Scientist: The target is a GAF domain-containing protein from Rhodobacterales: MFFADLHEDVGGRLFTITVLDRQAGLARRVYSSDPEAYPVSGTKPMAQGAWTQMVIDRGETFVANTVAEFAIYFADHALIESLGCKSALNMPILNDEQVIGTVNVLDEEHYFSPDRVRICQSAIRHRHKELIAVLQALAP

The starting design is a 64-residue minibinder: LFKLFKGQDPKALEEVIEIGKKYKKDPEKAYKALKEYLEKNPGKITPVAAYKLLLEVLGIPPQF

Here is the predicted structure of the unmutated complex.
């Protein structure tokens, strides 16, 4: 199973994959390592704000290594913390220079050192073509 | 969703719902109130179940 194999390569106590439906203005979760807390096929409106400008509009990786850092951006920060997660990494998935989704990885405080981020990005890059193909097959 | 709540104390579930209703317009106060409840009532409900239920009452979808 591709997503579970990718999770093994990337790591993370909590690992989800989100795809964008720009026509509907929604973000949809297509994989979750914790489906009770973060159900597959859960949707939310594509938010406006600094996180979206960074990750979605500019295709930049977001890193926060404390709850205080990501609580500014994530309304569900208390749930995230209750899962033992105190750091977050969001890696945009680009197809033809457009972000089509994100890989979301969360773990303990200070888990995402610069070296860890590079490892996670490398794992995504090595699987990039297959990831794009799988996400395109799941798109409406 | 229901699997998280199965086996939890029904009074604890009701208290979490009431916290969410009381602080519907102020999620940070709801989180603080729930944290205080959980500290005073250990073992009545798991923290994950409590925060998940609270977010449902507040209408806050999971971020990721």
């Amino acid at each position: 199973m591709f997503f579970a194999d990718l999770h093994e390569d990337v790591g993370g106590r909590l690992f989800t994959i989100t795809v964008l439906d720009r026509q509907a203005g929604l973000a949809r979760r297509v994989y979750s390592s914790d489906p009770e807390a973060y159900p597959v096929s859960g949707t939310k409106p594509m938010a406006q704000g600094a996180w979206t400008q960074m990750v979605i509009d500019r295709g930049e990786t977001f890193v926060a290594n404390t709850v205080a850092e990501f609580a500014i951006y994530f309304a569900d920060h208390a749930l995230i913390e209750s899962l033992g997660c105190k750091s977050a990494l969001n890696m945009p998935i680009l197809n033809d220079e457009q972000v089509i989704g994100t890989v979301n990885v969360l773990d303990e405080e200070h888990y995402f050192s610069p070296d860890r981020v590079r490892i996670c990005q490398s794992a995504i890059r090595h699987r990039h073509k297959e990831l794009i193909a799988v996400l395109q097959a799941l798109a409406p | 969703l229901f699997k998280l709540f199965k086996g939890q104390d029904p009074k604890a579930l009701e208290e979490v719902i009431e916290i969410g209703k009381k602080y519907k317009k102020d999620p940070e106060k709801a989180y603080k109130a729930l944290k205080e409840y959980l500290e005073k009532n250990p073992g009545k409900i798991t923290p994950v179940a409590a925060y998940k239920l609270l977010l449902e009452v507040l209408g806050i979808p999971p971020q990721f």

How does it sit?

Colleague: The structures and binding outcomes are all computed predictions, not measurements. The binder's second and third helices lie against the target helix spanning His77 to Leu83. Its N-terminal loop meets target Glu36, and its C-terminal tail reaches target strand residues, including Arg29 and Asn90.

Scientist: At the tail's tip, Phe64 touches target Trp51, Phe74, Asn90 and Asn104, and its backbone hydrogen-bonds to Thr16 and Arg29. Is F64Q predicted to be the better binder?

Colleague: Yes, predicted better, and it becomes the incumbent. Gln64 keeps the bond to target Arg29, loses Thr16, hydrogen-bonds to Asn90 and nestles against Tyr38, Phe74, Ile80 and Leu106. Binder Gln63 gains a backbone bond to target Lys44. An amide probably suits this partly polar site.

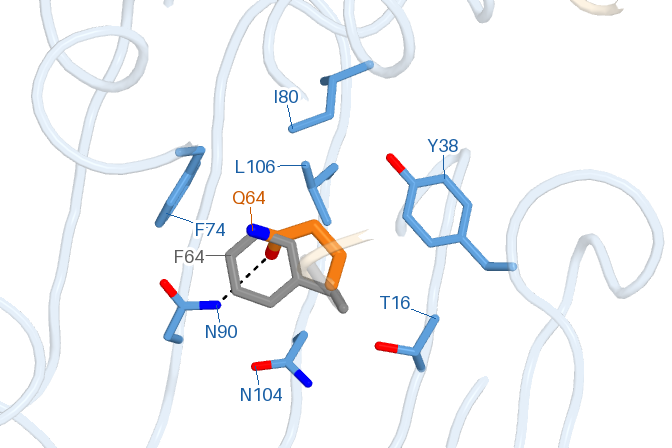
F64Q, with the old side chain gray, the new one orange and target residues blue, including Tyr38, Phe74 and Asn90. Dashes in these pictures mark polar contacts in a single prediction; the text goes by what most predictions agree on, which may be fewer bonds.

Scientist: Lys52, in helix 3, touches target Ala37 and Leu79 and bonds to Ala37's backbone. The tail's Gln63 bonds through its backbone to target Lys44 and Asp76. Is binding worse or better with K52T/Q63N?

Colleague: Predicted worse. Asn63 preserves those bonds, but Thr52 loses its bond and hardly reaches either partner. Threonine may be too short, though neither substitution is tested alone.

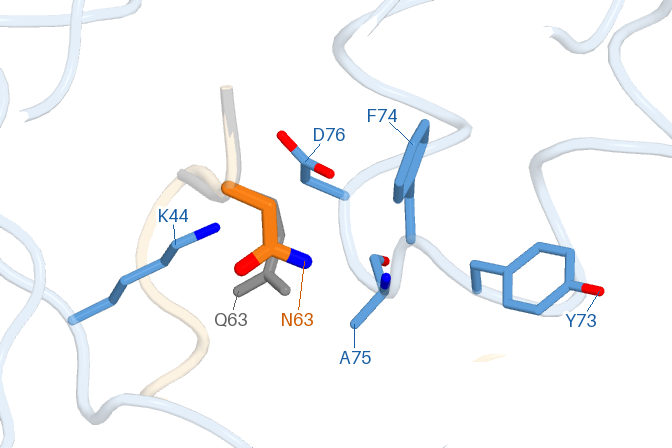
Q63N beside target Lys44, Phe74 and Asp76.

Scientist: Phe2, in the binder's N-terminal loop, has no lasting target contact. Does F2N weaken binding?

Colleague: No, it is predicted to strengthen it, and is carried forward. Asn2 hydrogen-bonds to the backbone of target Glu36, which may help tether the loop.

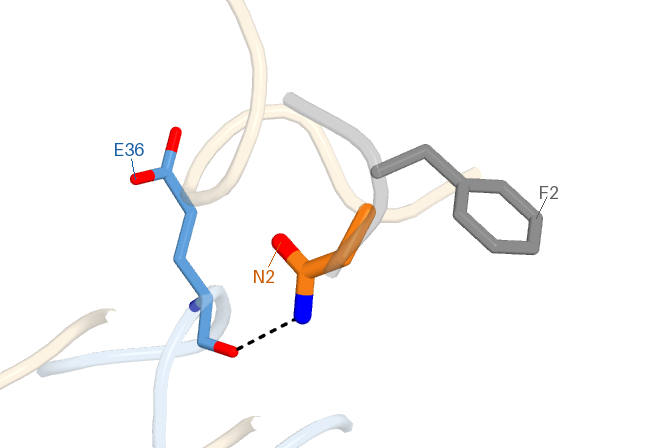
F2N beside target Glu36.

Scientist: Val48, in helix 3, rests against target Ser82 and Leu83. The tail's Pro62 touches target Tyr38, its backbone bonding to Arg29. Following V48Y/P62H, how does the design compare with the incumbent?

Colleague: Its predicted binding is far worse. Both new residues bond to target Ala37's backbone and touch Leu79, while binder Lys52 stops lying against those residues and Asn2 loses its bond. The larger rings may crowd this patch, but their effects cannot be separated.

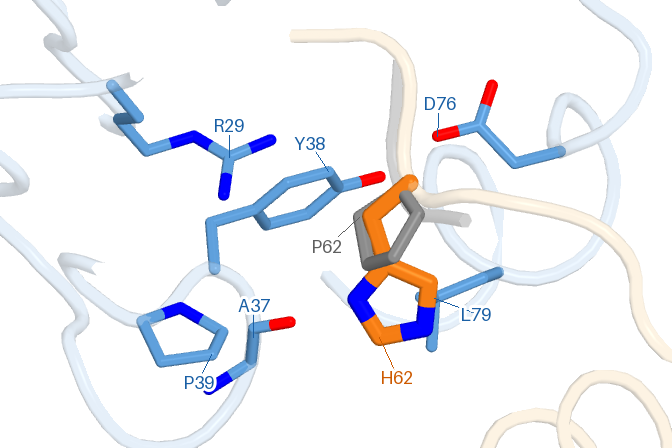
P62H among target Arg29, Ala37, Tyr38 and Leu79.

Scientist: Besides its backbone bonds, binder Gln63 leans on target Asp76. Is Q63W a poorer binder than the incumbent?

Colleague: Yes, predicted poorer. Trp63 retains the bonds and spreads across target Lys44, Ala47, Trp51 and Phe74. The added contact doesn't explain the decline; perhaps a bulky ring is awkward beside charged residues.

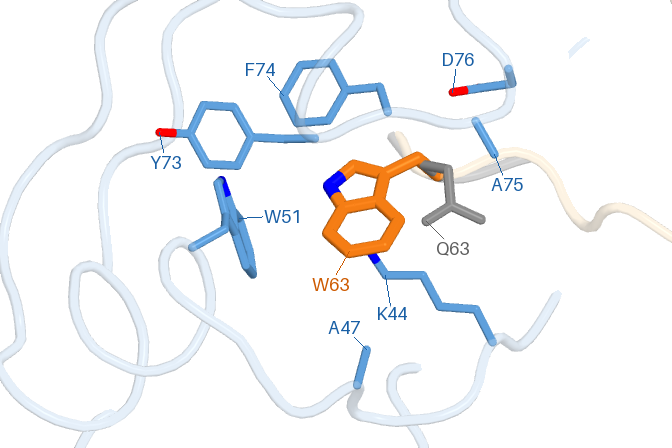
Q63W among target Lys44, Ala47, Trp51 and Phe74.

Scientist: Back to binder Lys52, which bonds to target Ala37's backbone. Is K52R predicted to bind better?

Colleague: No, predicted comparable, so lysine stays. Arg52 makes the same bond and touches target Ala37 and Leu79, suggesting that either long, positive hydrogen-bond donor serves.

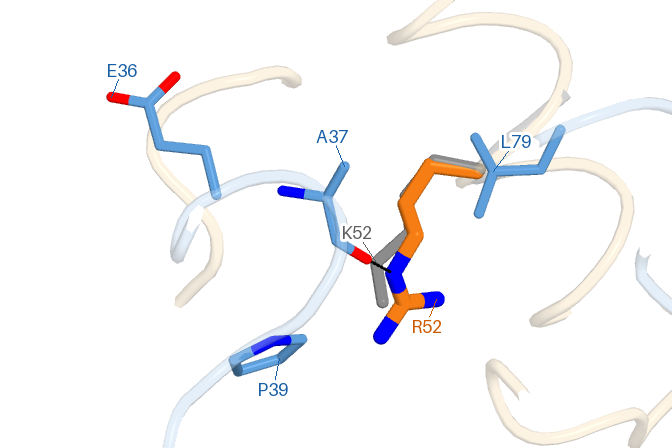
K52R near target Ala37 and Leu79.

Scientist: Leu4, in the binder's N-terminal loop, lies against target Glu36. Is binding worse or better with L4H?

Colleague: Worse, in the prediction. His4 finds no stable contact, and binder Asn2 loses its bond. Leucine's nonpolar side chain probably helps seat the loop.

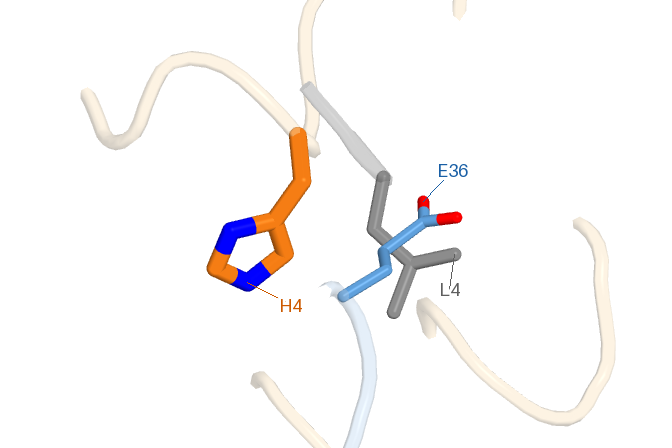
L4H near target Glu36.

Scientist: Does K52M, replacing the lysine bonded to target Ala37, weaken binding?

Colleague: Yes, it is predicted to. Met52 still touches target Ala37 and Leu79, but the hydrogen bond disappears, as does binder Asn2's. Given arginine's result, length seems insufficient without a donor or positive charge.

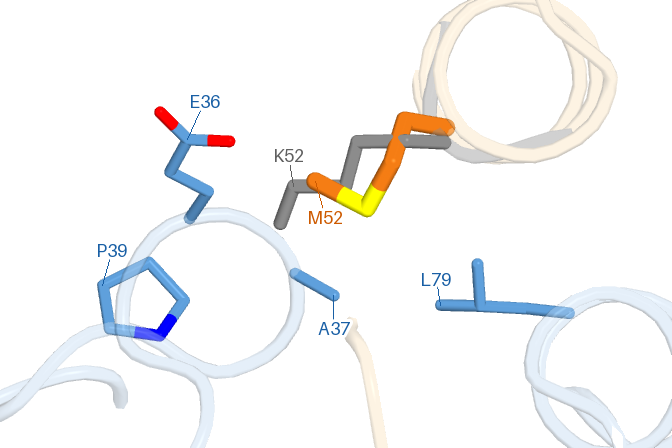
K52M near target Glu36, Ala37 and Leu79.

Scientist: In helix 3, Val48 meets target Ser82 and Leu83, while Leu55 meets target Asp76 and Leu79. How does V48W/L55E compare with the incumbent?

Colleague: It is predicted to bind far worse. Trp48 shifts to target Glu36 and Ala37, and Glu55 only grazes target Asp76. Binder Asn2, Leu4 and Glu28 lose their contacts too. Excess bulk and repulsion between acids are both plausible causes.

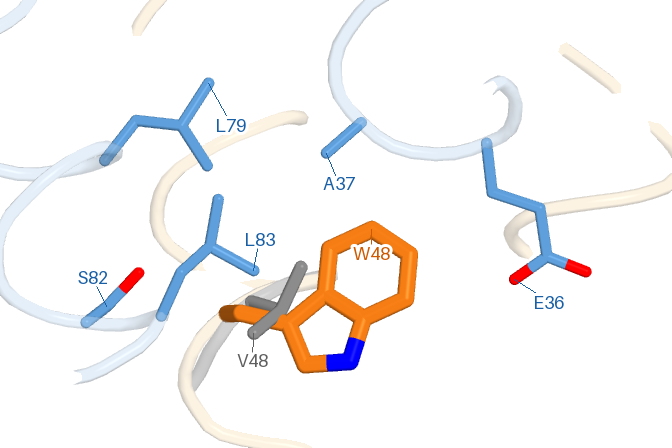
V48W with target Glu36, Ala37, Ser82 and Leu83.

Scientist: Glu28, in helix 2, hydrogen-bonds to target His77. Is E28I a poorer binder?

Colleague: Yes, predicted poorer. Ile28 makes no persistent contact, and binder Tyr51 loses touch with target Ser82. Isoleucine's side chain cannot hydrogen-bond, which likely costs this helix an anchor.

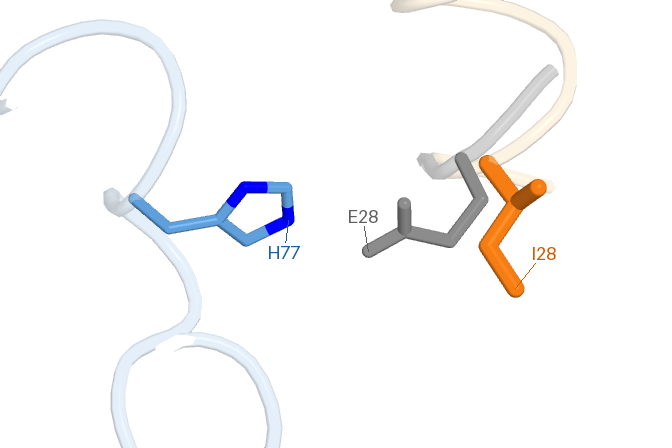
E28I near target His77.

Scientist: Also in helix 2, Tyr31 touches target His77 and Ala78 and bonds to Ala75's backbone, while binder Leu34 has no regular target partner. Is Y31N/L34V predicted to be the better binder?

Colleague: Yes, predicted better, and both substitutions join the incumbent. Yet Asn31 loses the bond and merely brushes target His77 and Ala78, and Val34 stays off the interface. The contacts don't explain the gain, and neither substitution can be credited alone.

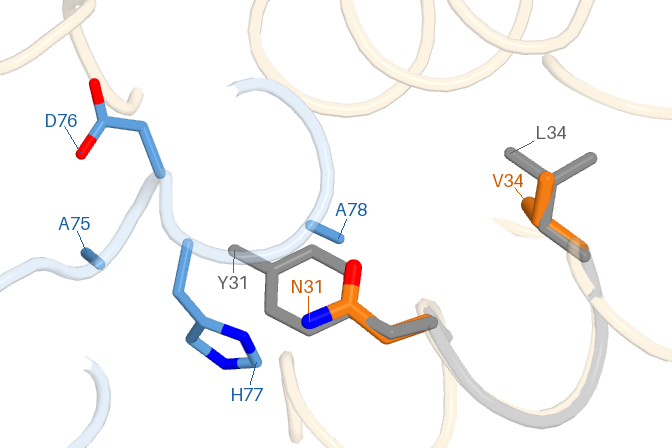
Y31N/L34V with target Ala75, His77 and Ala78.

Scientist: The tail's Pro61 rests against target Lys44. Is binding worse or better with P61A?

Colleague: Neither; predicted binding is about unchanged, so proline stays. Ala61 keeps that contact, and binder Gln63 adds a bond to target Ala75's backbone. The ring appears dispensable.

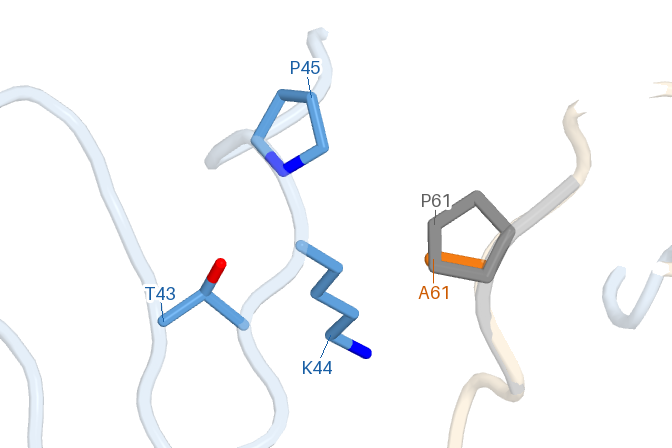
P61A beside target Thr43, Lys44 and Pro45.

Scientist: Binder loop residue Lys6 has no settled target contact, while Gln63 holds target Lys44 and Asp76 through its backbone. Does K6Q/Q63S weaken binding?

Colleague: No, modelled binding looks unaffected, and the incumbent stands. Gln6 remains unengaged. Ser63 keeps the backbone bonds, probably the essential feature, adds a side-chain bond to target Asp76 and touches Phe74.

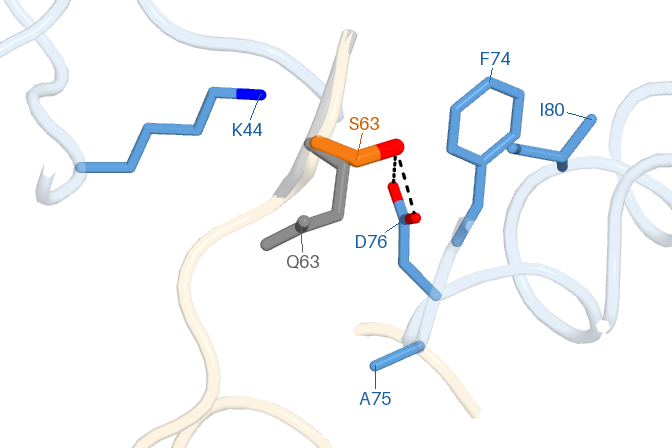
Q63S among target Lys44, Phe74 and Asp76.

Scientist: Leu1, at the binder's N-terminus, has no consistent target partner. Following L1N, how does the design compare?

Colleague: It is predicted to bind comparably and is not kept. Asn1 finds no partner either, presumably why it matters little.

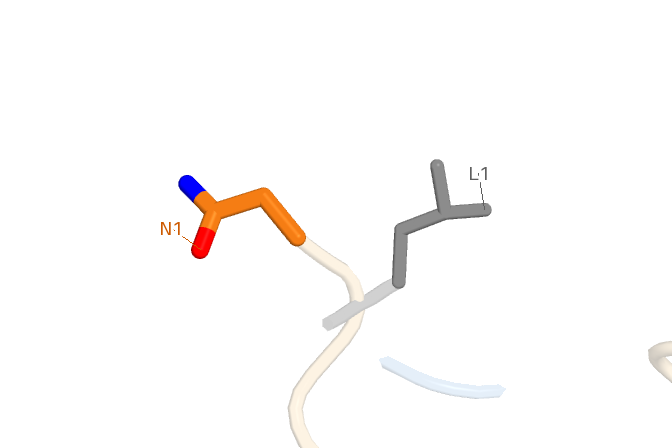
L1N, with the old binder laid onto the new pose and no target residue close enough to draw.

Scientist: Binder Val48 still sits against target Ser82 and Leu83. Is V48P a poorer binder than the incumbent?

Colleague: No, predicted equivalent, and valine stays. Pro48 touches the same residues. Compactness may be what counts, since both designs with large aromatics here fare badly, albeit alongside other substitutions.

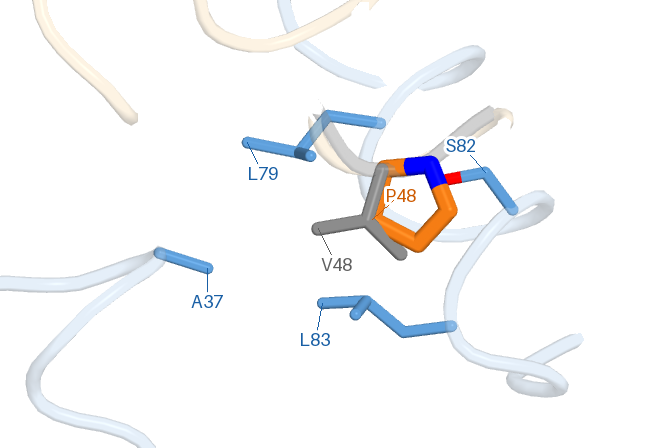
V48P near target Ser82 and Leu83.

Scientist: Lys3, in the incumbent's N-terminal loop, touches target Glu36. Is K3V predicted to bind better?

Colleague: No, predicted comparable, so it is set aside. Val3 keeps the contact, suggesting that positive charge is unnecessary here.

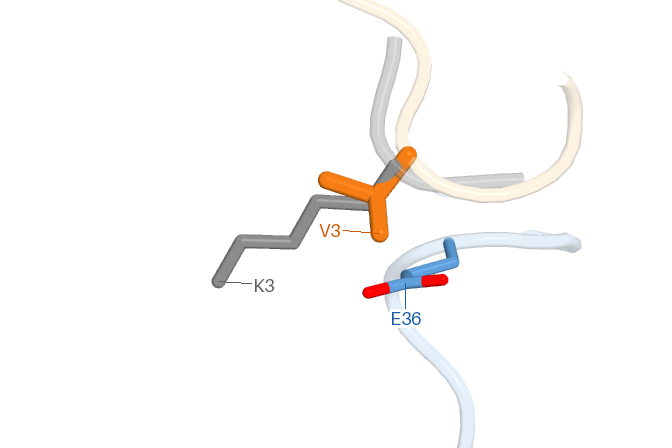
K3V beside target Glu36.

Scientist: Take binder Gln63 again, bonded to target Lys44 and Asp76. Is binding worse or better with Q63S alone?

Colleague: Neither, by prediction, so glutamine remains. Ser63 again keeps the backbone bonds and adds one to target Asp76, while binder Gln64 gains a backbone bond to target Thr16 and loses contact with Ile80. These changes may cancel out.

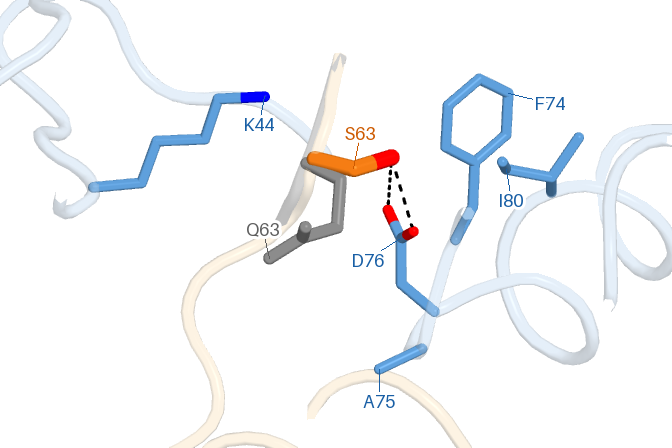
Q63S with target Lys44, Phe74, Asp76 and Ile80.

Scientist: Asn31, in helix 2, only skims target His77 and Ala78. Does N31T weaken binding?

Colleague: No, computed binding looks unaffected, and asparagine stays. Thr31 touches them just as lightly, so either small polar residue seems acceptable.

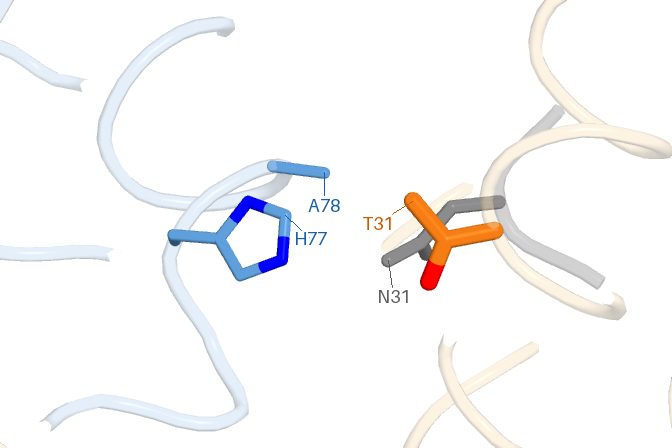
N31T near target His77 and Ala78.

Scientist: And following K3H, at the lysine lying against target Glu36, how does the design compare with the incumbent?

Colleague: It is expected to bind comparably and is not adopted. His3 also meets target Glu36, so, as with valine, the side chain's identity seems unimportant.

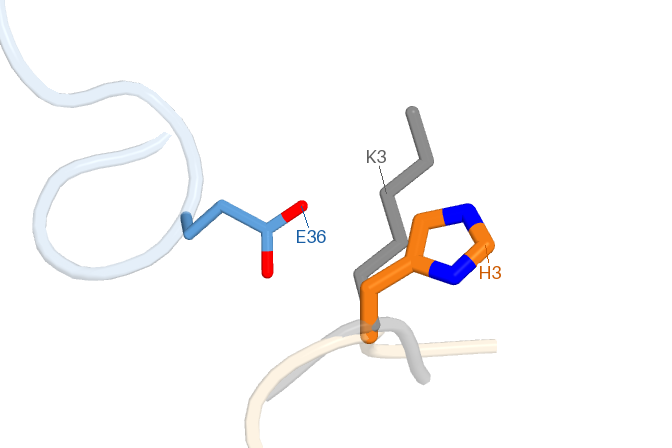
K3H beside target Glu36.

Scientist: Which design comes out best overall?

Colleague: F2N/Y31N/L34V/F64Q, which has a confidently modelled interface and is predicted to bind far better than the start: LNKLFKGQDPKALEEVIEIGKKYKKDPEKANKAVKEYLEKNPGKITPVAAYKLLLEVLGIPPQQ

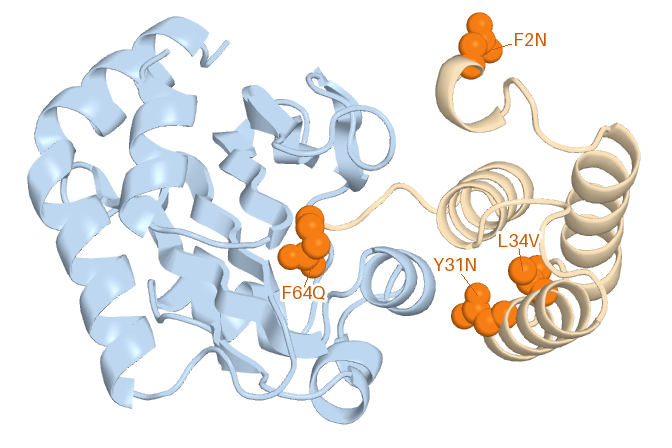
The final complex, with the target pale blue, the binder pale orange and side chains differing from the start as orange spheres.

Scientist: What does this target want from a binder?

Colleague: The predictions favor a tail whose backbone, at positions 62 to 64, hydrogen-bonds to target Arg29, Lys44 and Asp76. It ends best in glutamine, which reaches target Asn90. Position 63 accepts glutamine or serine, while tryptophan is disfavored.

On the binder's helices, they favor Glu28 for target His77, compact valine or proline at 48, and lysine or arginine at 52 for target Ala37's backbone. Binder Tyr51 and Leu55 cover target Leu79, though neither is varied alone. Asn31 with Val34 helps for reasons the contacts leave open. Near target Glu36, binder Leu4 and Asn2 are preferred, although Asn2's bond is not among the final design's steady contacts. Positions 1, 3 and 61 look tolerant.

The predictions argue against removing the hydrogen-bonding side chains at 28 and 52 or putting histidine at 4. Less certainly, because the evidence comes from paired substitutions, they also argue against large aromatics at 48, histidine at 62 and an acid at 55 facing target Asp76.